The starting design is a 74-residue helical minibinder that lays its second helix across an MmcQ-like protein from Flavobacteriales. All structures and binding outcomes described here are computed, not measured.

Target sequence: MEISEIHQYCLSKKGVQETFPFDNETLVMKVGGKMFLLMSLDTQPVSISVKTDPEWSAELREQHPQITGAYHMNKTHWNSVVCKGLKQDLILKLIDHSYDLILNSLTKKIKEEVLNS

Starting binder sequence: SVEELLEIAEEIMRFLKENSENVRFKRLFIRLYDYYEDFVYDDHDADDEEAKKILEEFREVTVQTAKTILEILQ

Here is the predicted structure of the unmutated complex.
């Protein structure tokens, strides 16, 4: 998948905002004020960072060398995903999962605002 | 205090952003920003062992980020 396809897919979800909180080269997609996807616009091959359940994260890393642990997170693991050689359906599933994890972590009020947007 | 912690974390993130040419600062920024968002935007109801844990983790990462910045600048 290419950068533009990932970008468009993320923006198709309810309540998604594109942001650049650190620099102009790091795209951060947020829902309800919280990050669910990061993508460097200036690097190849295309890679994203997404949140996954710790159990699924371990399984993904066993099965796919393109998926590695992001080392810094305690509640929900960020994984680095090199998109080259992965099926598009898996990449979309990873994006959906990250969005849903973050959406479900929001307060009821913010979640309702997102879903009714 | 919680207000002082938020101010400190925000100053650290501002510093990292203002010095974004340093490639080591991207990882530090994203890590601190993630804990900040968890503290600010997560559901903190009255059951608050989870809220205490989130605050403790945010404080710890804030302090560690400041220490790591100083090590990088040395």

At one end of the interface, binder Phe25 and Phe29 gather around target Phe22, while binder Ile30 rests on target Met35 and Leu38. Farther along, the chemistry turns polar. Binder Tyr33 and Glu37 engage target Lys30, binder Asp34 pairs with target Lys51, and binder Asp38 and Asp42 pair with target Lys34. Binder Tyr41 lies over target Gly33 and Lys34.

Every substitution is in the binder, and each trial is compared with its parent, the best design up to that point.

## Trial 1: positions 29 and 34

Phe29Leu/Asp34Trp ranks far worse than the parent and is dropped. In the second helix, binder Asp34 makes a salt bridge to target Lys51 and a hydrogen bond to target Trp78; tryptophan makes neither. The smaller Leu29 keeps target Phe22 but loses Pro21, and the binder shifts. Losing the polar anchor is a plausible cause, though the two substitutions cannot be separated.

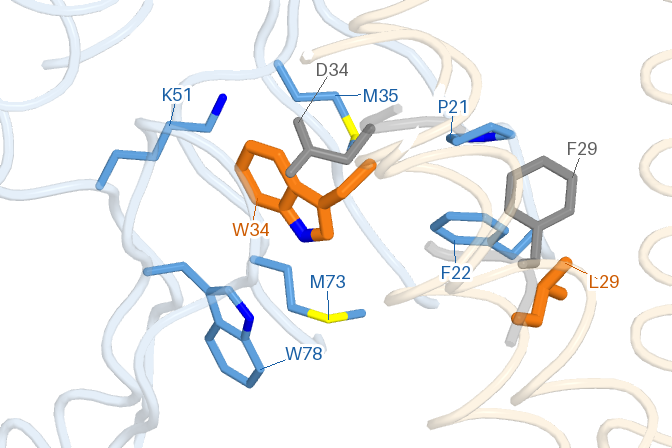
Phe29Leu/Asp34Trp, with old side chains in gray, new ones in orange, and target Pro21, Phe22, Met35, Lys51, Met73 and Trp78 in blue. Each close-up shows one of several predicted models, with close polar atoms joined by dashes; the text goes by what most predictions agree on, which may be fewer bonds.

## Trial 2: positions 25 and 34

Phe25Val/Asp34Leu is predicted to diminish binding, so the parent stays. Binder Val25 still meets target Phe22, and binder Leu34 lies against target Met35 and Trp78. Leucine resembles aspartate in shape but cannot make its salt bridge or hydrogen bond. The binder again shifts, suggesting that hydrophobic contact is a poor replacement for the carboxylate.

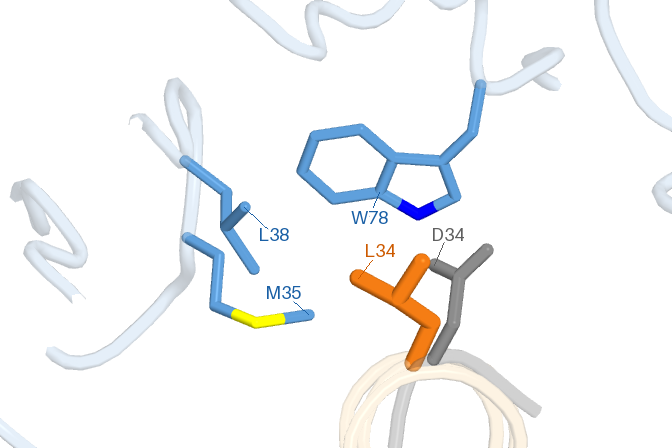
Asp34Leu near target Met35, Leu38 and Trp78, with the old binder overlaid on the new pose.

## Trial 3: positions 29 and 33

Phe29Lys/Tyr33Phe underperforms badly in silico and is discarded. The binder can no longer be placed reliably, so only the old contacts offer clues. One substitution puts a charge where a ring lay against target Pro21 and Phe22, and the other removes the hydroxyl that bonds to target Lys30. Either could be costly.

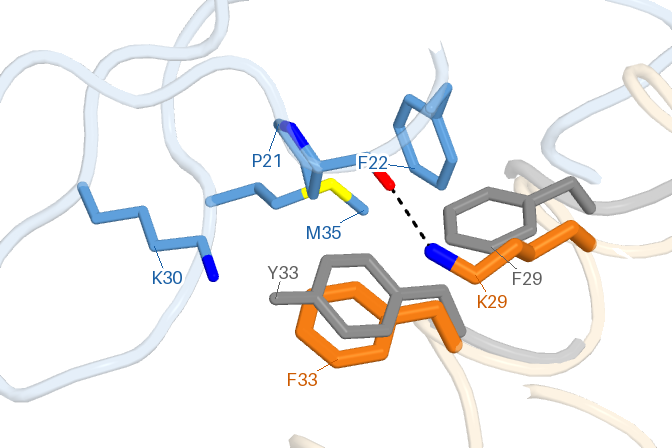
Phe29Lys/Tyr33Phe with target Pro21, Phe22, Lys30 and Met35.

## Trial 4: positions 42 and 43

Asp42Pro/Asp43Asn ranks about level with the parent and is not adopted. In the loop after the binder's second helix, proline gives up the salt bridge to target Lys34, while Asn43 trades contact with target Thr107 for a hydrogen bond to that lysine. The new bond may compensate, or the salt bridge may matter little.

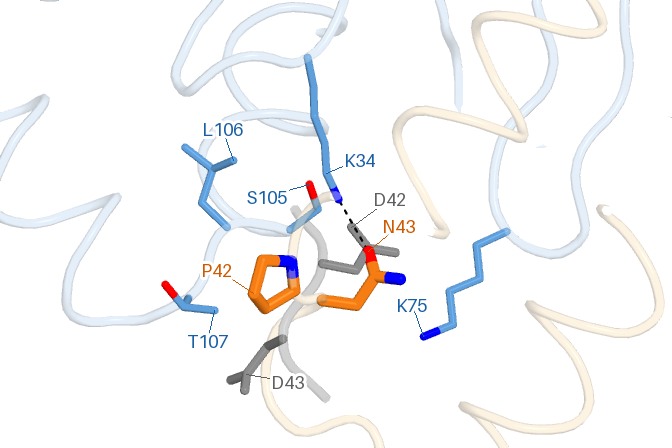
Asp42Pro/Asp43Asn with target Lys34, Lys75, Ser105, Leu106 and Thr107.

## Trial 5: positions 29 and 30

Phe29Met/Ile30Phe is expected to hurt, and the parent stands. Binder Phe30 keeps the isoleucine's partners and adds target Phe22, Tyr71 and Trp78. However, binder Met29 loses target Pro21, and binder Lys17, Ser20 and Lys26 come away from target Phe22. Extra packing at one position apparently fails to offset the changes around it.

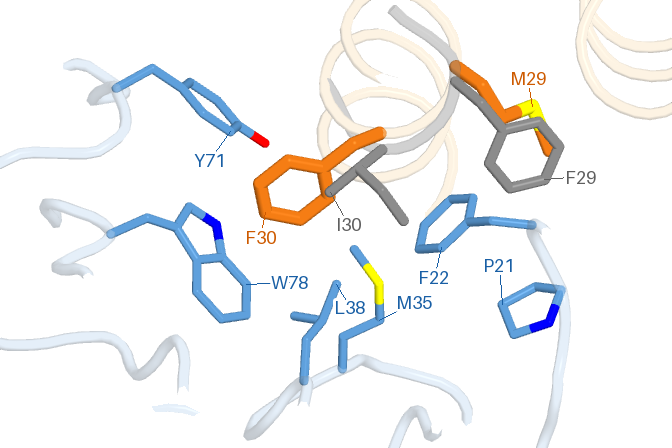
Phe29Met/Ile30Phe among target Pro21, Phe22, Met35, Leu38, Tyr71 and Trp78.

## Trial 6: positions 20 and 47

Ser20Thr/Asp47Asn is predicted to boost binding and becomes the parent. Both positions are in binder loops. Thr20 only grazes target Phe22 and Asp23, where serine sat against Phe22, and position 47 has no lasting target contact before or after. Target Phe22 exchanges binder Lys17 and Lys26 for Ile30 and Tyr33, while binder Lys26 gains a salt bridge to target Asp23. This sorting of hydrophobic and charged partners may explain the gain, but neither substitution can be credited alone.

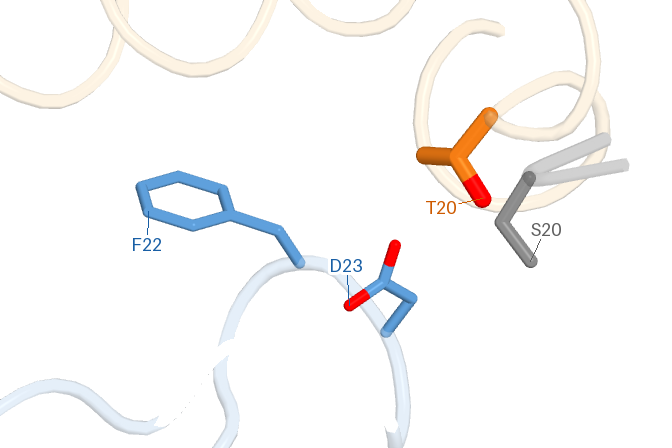
Ser20Thr beside target Phe22 and Asp23.

## Trial 7: positions 1 and 35

Ser1Gly/Tyr35Ala outperforms the parent in silico, and both substitutions are carried forward. The binder's first residue makes no stable target contact in either form. On the second helix, Tyr35 leans on target Met73, a contact that alanine gives up. The ring is evidently dispensable, but the contacts do not explain the improvement.

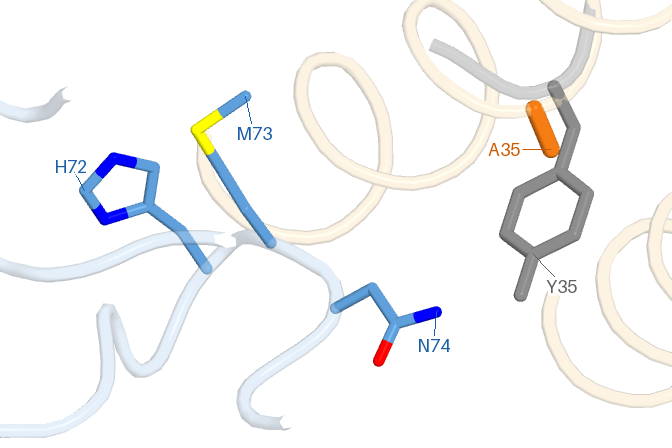
Tyr35Ala near target His72, Met73 and Asn74.

## Trial 8: position 27

Arg27Phe ranks worse and is set aside. Both side chains lie against target Yr71 and His72, so the ring finds no new partner. Nearby, binder Lys26 loses its salt bridge to target Asp23 and its hydrogen bond to target Thr26, and binder Ile30 leaves target Phe22. The cost may therefore be indirect, a partial reversal of the rearrangement in trial 6.

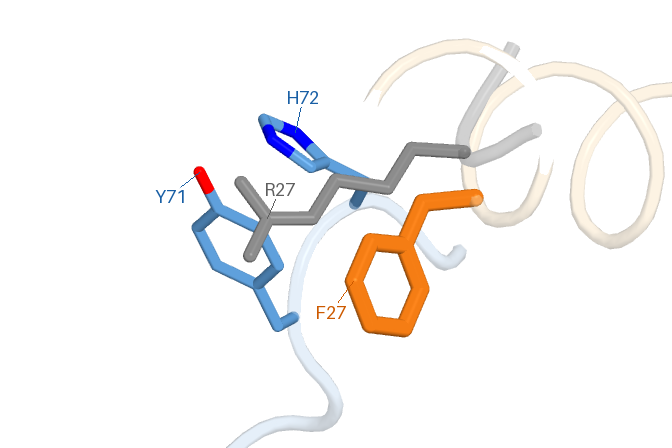
Arg27Phe beside target Tyr71 and His72.

## Trial 9: position 42

Asp42Met is expected to help, and this design takes over as the parent. The binder loop loses its salt bridge to target Lys34 and a backbone hydrogen bond to target Ser105, while methionine merely brushes target Thr107. As in trial 4, the salt bridge seems expendable, perhaps because binder Asp38 already pairs with that lysine. No new contact accounts for the gain.

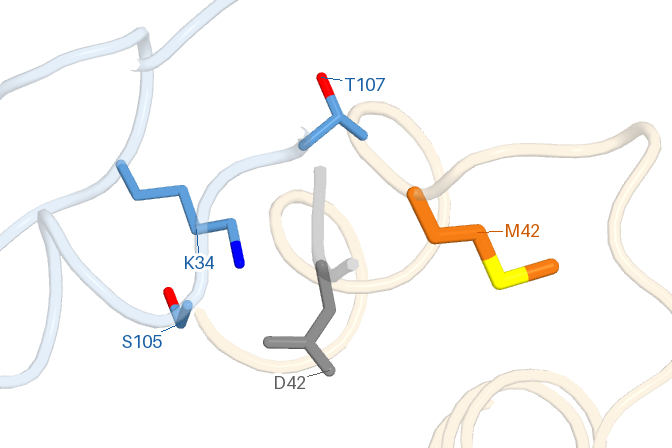
Asp42Met with target Lys34, Ser105 and Thr107.

## Trial 10: position 53

Lys53Gln leaves predicted binding essentially unchanged and is not kept. From the binder's third helix, lysine skims target Asn74, and glutamine skims both Asn74 and Lys75. Binder Asp34 gains a hydrogen bond to target Tyr71 without evident benefit. The charge at this peripheral position seems unimportant.

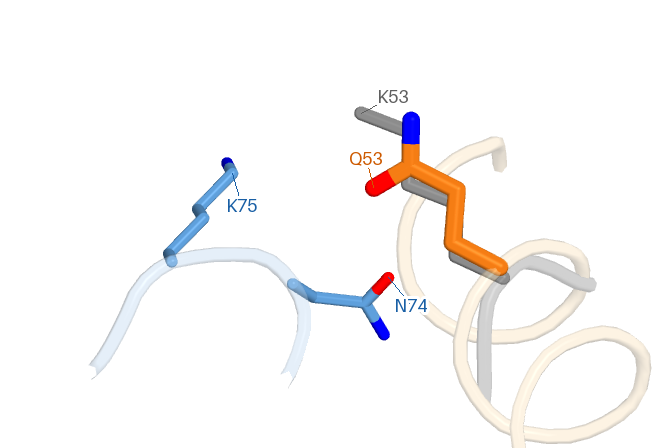
Lys53Gln near target Asn74 and Lys75.

## Trial 11: position 37

Glu37Trp is predicted to diminish binding sharply and is rejected. Binder Glu37 forms a salt bridge with target Lys30, lies along target Lys34 and hydrogen-bonds to the backbone of target Met35. Tryptophan manages only glancing contact with target Gly33 and Lys34. As a lone substitution, this is good evidence that the site favors a carboxylate able to satisfy both a charge and a backbone donor.

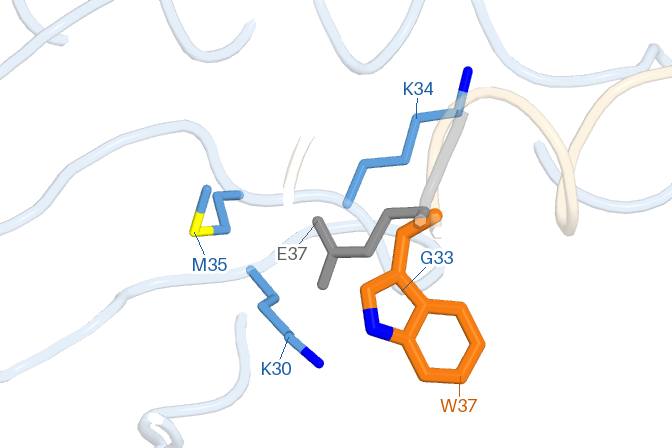
Glu37Trp with target Lys30, Gly33, Lys34 and Met35.

## Trial 12: position 41

With Tyr41Val, the ranking hardly moves, and the parent is retained. At the end of the binder's second helix, valine covers target Gly33 and Lys34 as tyrosine does. A modest nonpolar surface appears sufficient here, with no need for the ring or its hydroxyl.

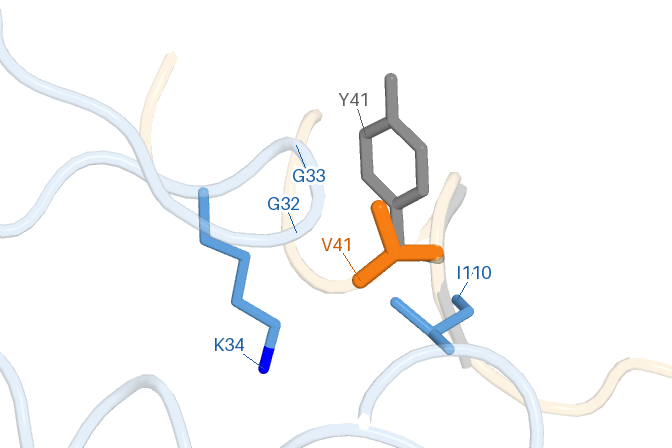
Tyr41Val with target Gly32, Gly33, Lys34 and Ile110.

## Trial 13: positions 41 and 57

Tyr41Asn/Glu57Asp ranks far worse and goes no further. Binder Asn41 replaces packing against target Gly33 and Lys34 with a hydrogen bond to the Gly33 backbone. In the parent's third helix, Glu57 rests on target Met73 and Asn74 and hydrogen-bonds to the latter. Aspartate has the same charge but loses these contacts, probably because it is shorter. Either change could explain the drop.

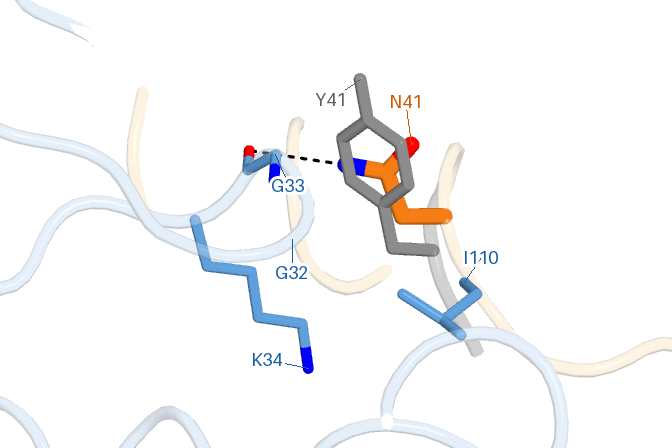
Tyr41Asn with target Gly32, Gly33, Lys34 and Ile110.

## Trial 14: positions 35 and 38

Ala35Ile/Asp38Ile is expected to hurt severely and is dropped. No dependable arrangement of the complex emerges. In the parent, Asp38 pairs with target Lys34, and Ala35 scarcely reaches target Met73. With binder Asp42 already gone, removing this lysine's remaining acidic partner may be expensive. Two beta-branched residues could also make the helix less favorable.

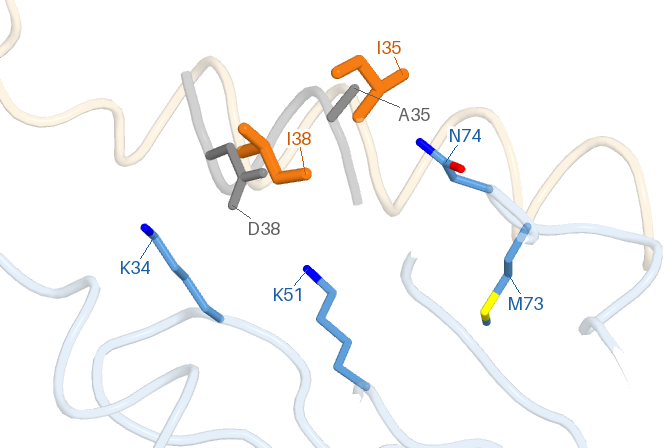
Ala35Ile/Asp38Ile with target Lys34, Lys51, Met73 and Asn74.

## Trial 15: positions 41 and 61

Tyr41Asp/Val61Phe underperforms by a wide margin in silico, leaving the parent in place. Binder Asp41 keeps target Lys34 but loses Gly33, and binder Glu37 no longer lies along that lysine. Position 61, in the binder's third helix, has no persistent target contact in either form. Aspartate may cover its patch poorly, or the bulky phenylalanine may disturb the binder's own packing.

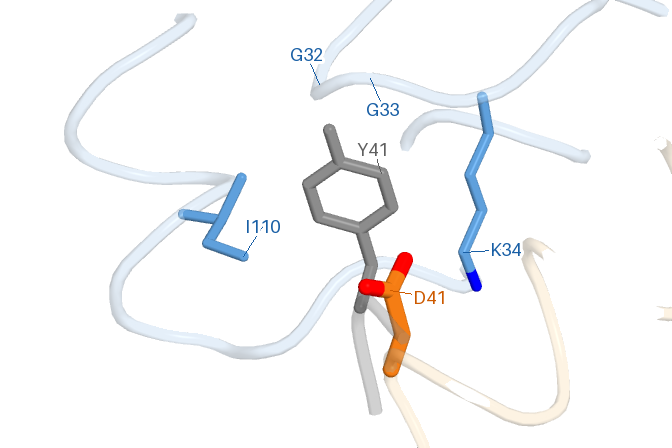
Tyr41Asp with target Gly32, Gly33, Lys34 and Ile110.

## Trial 16: position 35

Ala35His is expected neither to help nor to hurt, so alanine stays. Histidine settles against target Met73, which alanine hardly reaches. Together with trial 7, this suggests that contact with the methionine from this binder position adds little.

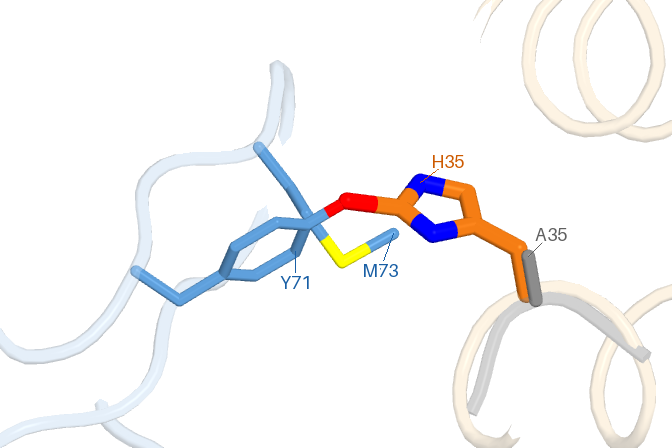
Ala35His near target Tyr71 and Met73.

## Trial 17: positions 33 and 35

Tyr33Trp/Ala35Leu is predicted to diminish binding greatly and is discarded. The variant has no trustworthy placement on the target. The parent's Tyr33 fits among target Pro21, Phe22, Lys30 and Met35 and hydrogen-bonds to the lysine, a fit that a larger ring without a hydroxyl may not reproduce. Binder position 35 accepts histidine, which casts more suspicion on the tryptophan, although leucine is not tested alone.

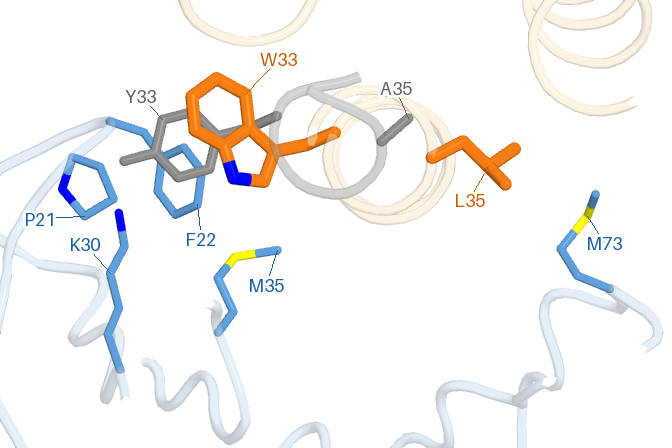
Tyr33Trp/Ala35Leu with target Pro21, Phe22, Lys30, Met35 and Met73.

## Trial 18: positions 38 and 41

Asp38Glu/Tyr41Glu ranks much worse than the parent and is not adopted. How this variant sits is uncertain. Glutamate at binder position 38 preserves the charge but may be too long for the salt bridge to target Lys34. At position 41, it replaces the ring covering target Gly33 and Lys34 with another acid on an already acidic helix. Both may contribute.

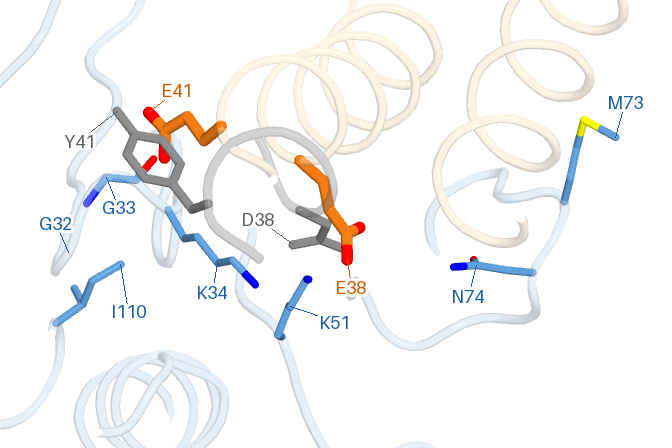
Asp38Glu/Tyr41Glu with target residues including Gly33, Lys34, Lys51 and Met73.

## Trial 19: positions 27 and 57

Arg27Phe/Glu57Asn underperforms heavily in silico, and the parent stands. Binder Asn57 loses the glutamate's contacts with target Met73 and Asn74. Binder Phe27 just grazes target Tyr71, while this parent's arginine has no consistent target contact. As in trial 8, binder Lys26 and Ile30 lose target Asp23 and Phe22, respectively. The larger drop here hints at an added cost from losing Glu57, though the two parents differ.

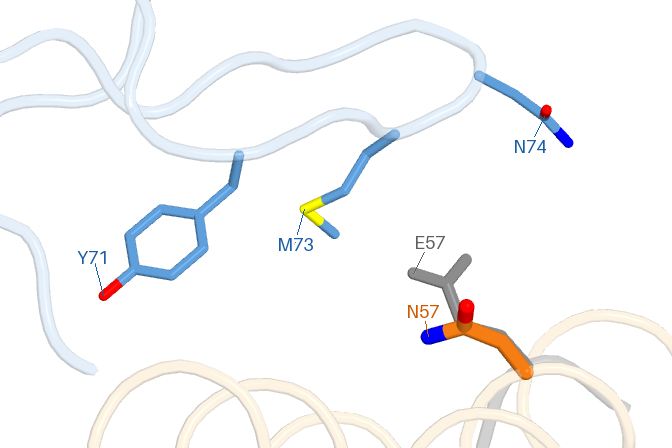
Glu57Asn near target Tyr71, Met73 and Asn74.

## The resulting design and the target's preferences

The best design comes from trial 9 and carries Ser1Gly/Ser20Thr/Tyr35Ala/Asp42Met/Asp47Asn. It ranks far better than the start, and its interface is predicted with confidence.

Final binder sequence: GVEELLEIAEEIMRFLKENTENVRFKRLFIRLYDAYEDFVYMDHDANDEEAKKILEEFREVTVQTAKTILEILQ

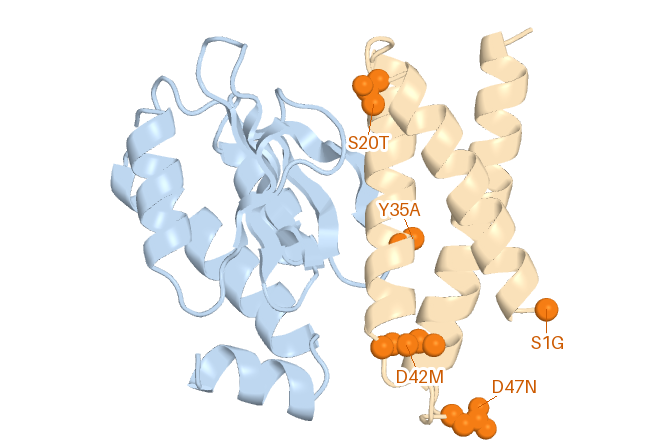
The whole final complex, with the target in pale blue, the binder in pale orange and side chains that differ from the start as orange spheres.

The predictions favor a helix that presents acids to three target lysines: binder Asp34 to target Lys51 and Trp78, binder Glu37 to target Lys30 and the Met35 backbone, and binder Asp38 to target Lys34. Every design with a hydrophobic replacement for one of these acids ranks worse, though only Glu37 is tested alone.

Beside the acids, the predictions favor binder Phe29, Ile30 and Tyr33 around target Phe22, with the tyrosine also bonding to target Lys30. Binder Lys26 supplies a positive partner for target Asp23. Binder position 41 suits a side chain with nonpolar surface, such as tyrosine or valine, and position 57 suits glutamate, which is long enough to reach target Met73 and Asn74.

Phenylalanine at binder position 27 is best avoided. On the weaker evidence of paired substitutions, so are larger rings at 30 and 33, loss of the ring at 29, asparagine or acids at 41, and shorter side chains at 57. The predicted gains all come from substitutions at the edge of the interface or away from it, with the central side chains left in place.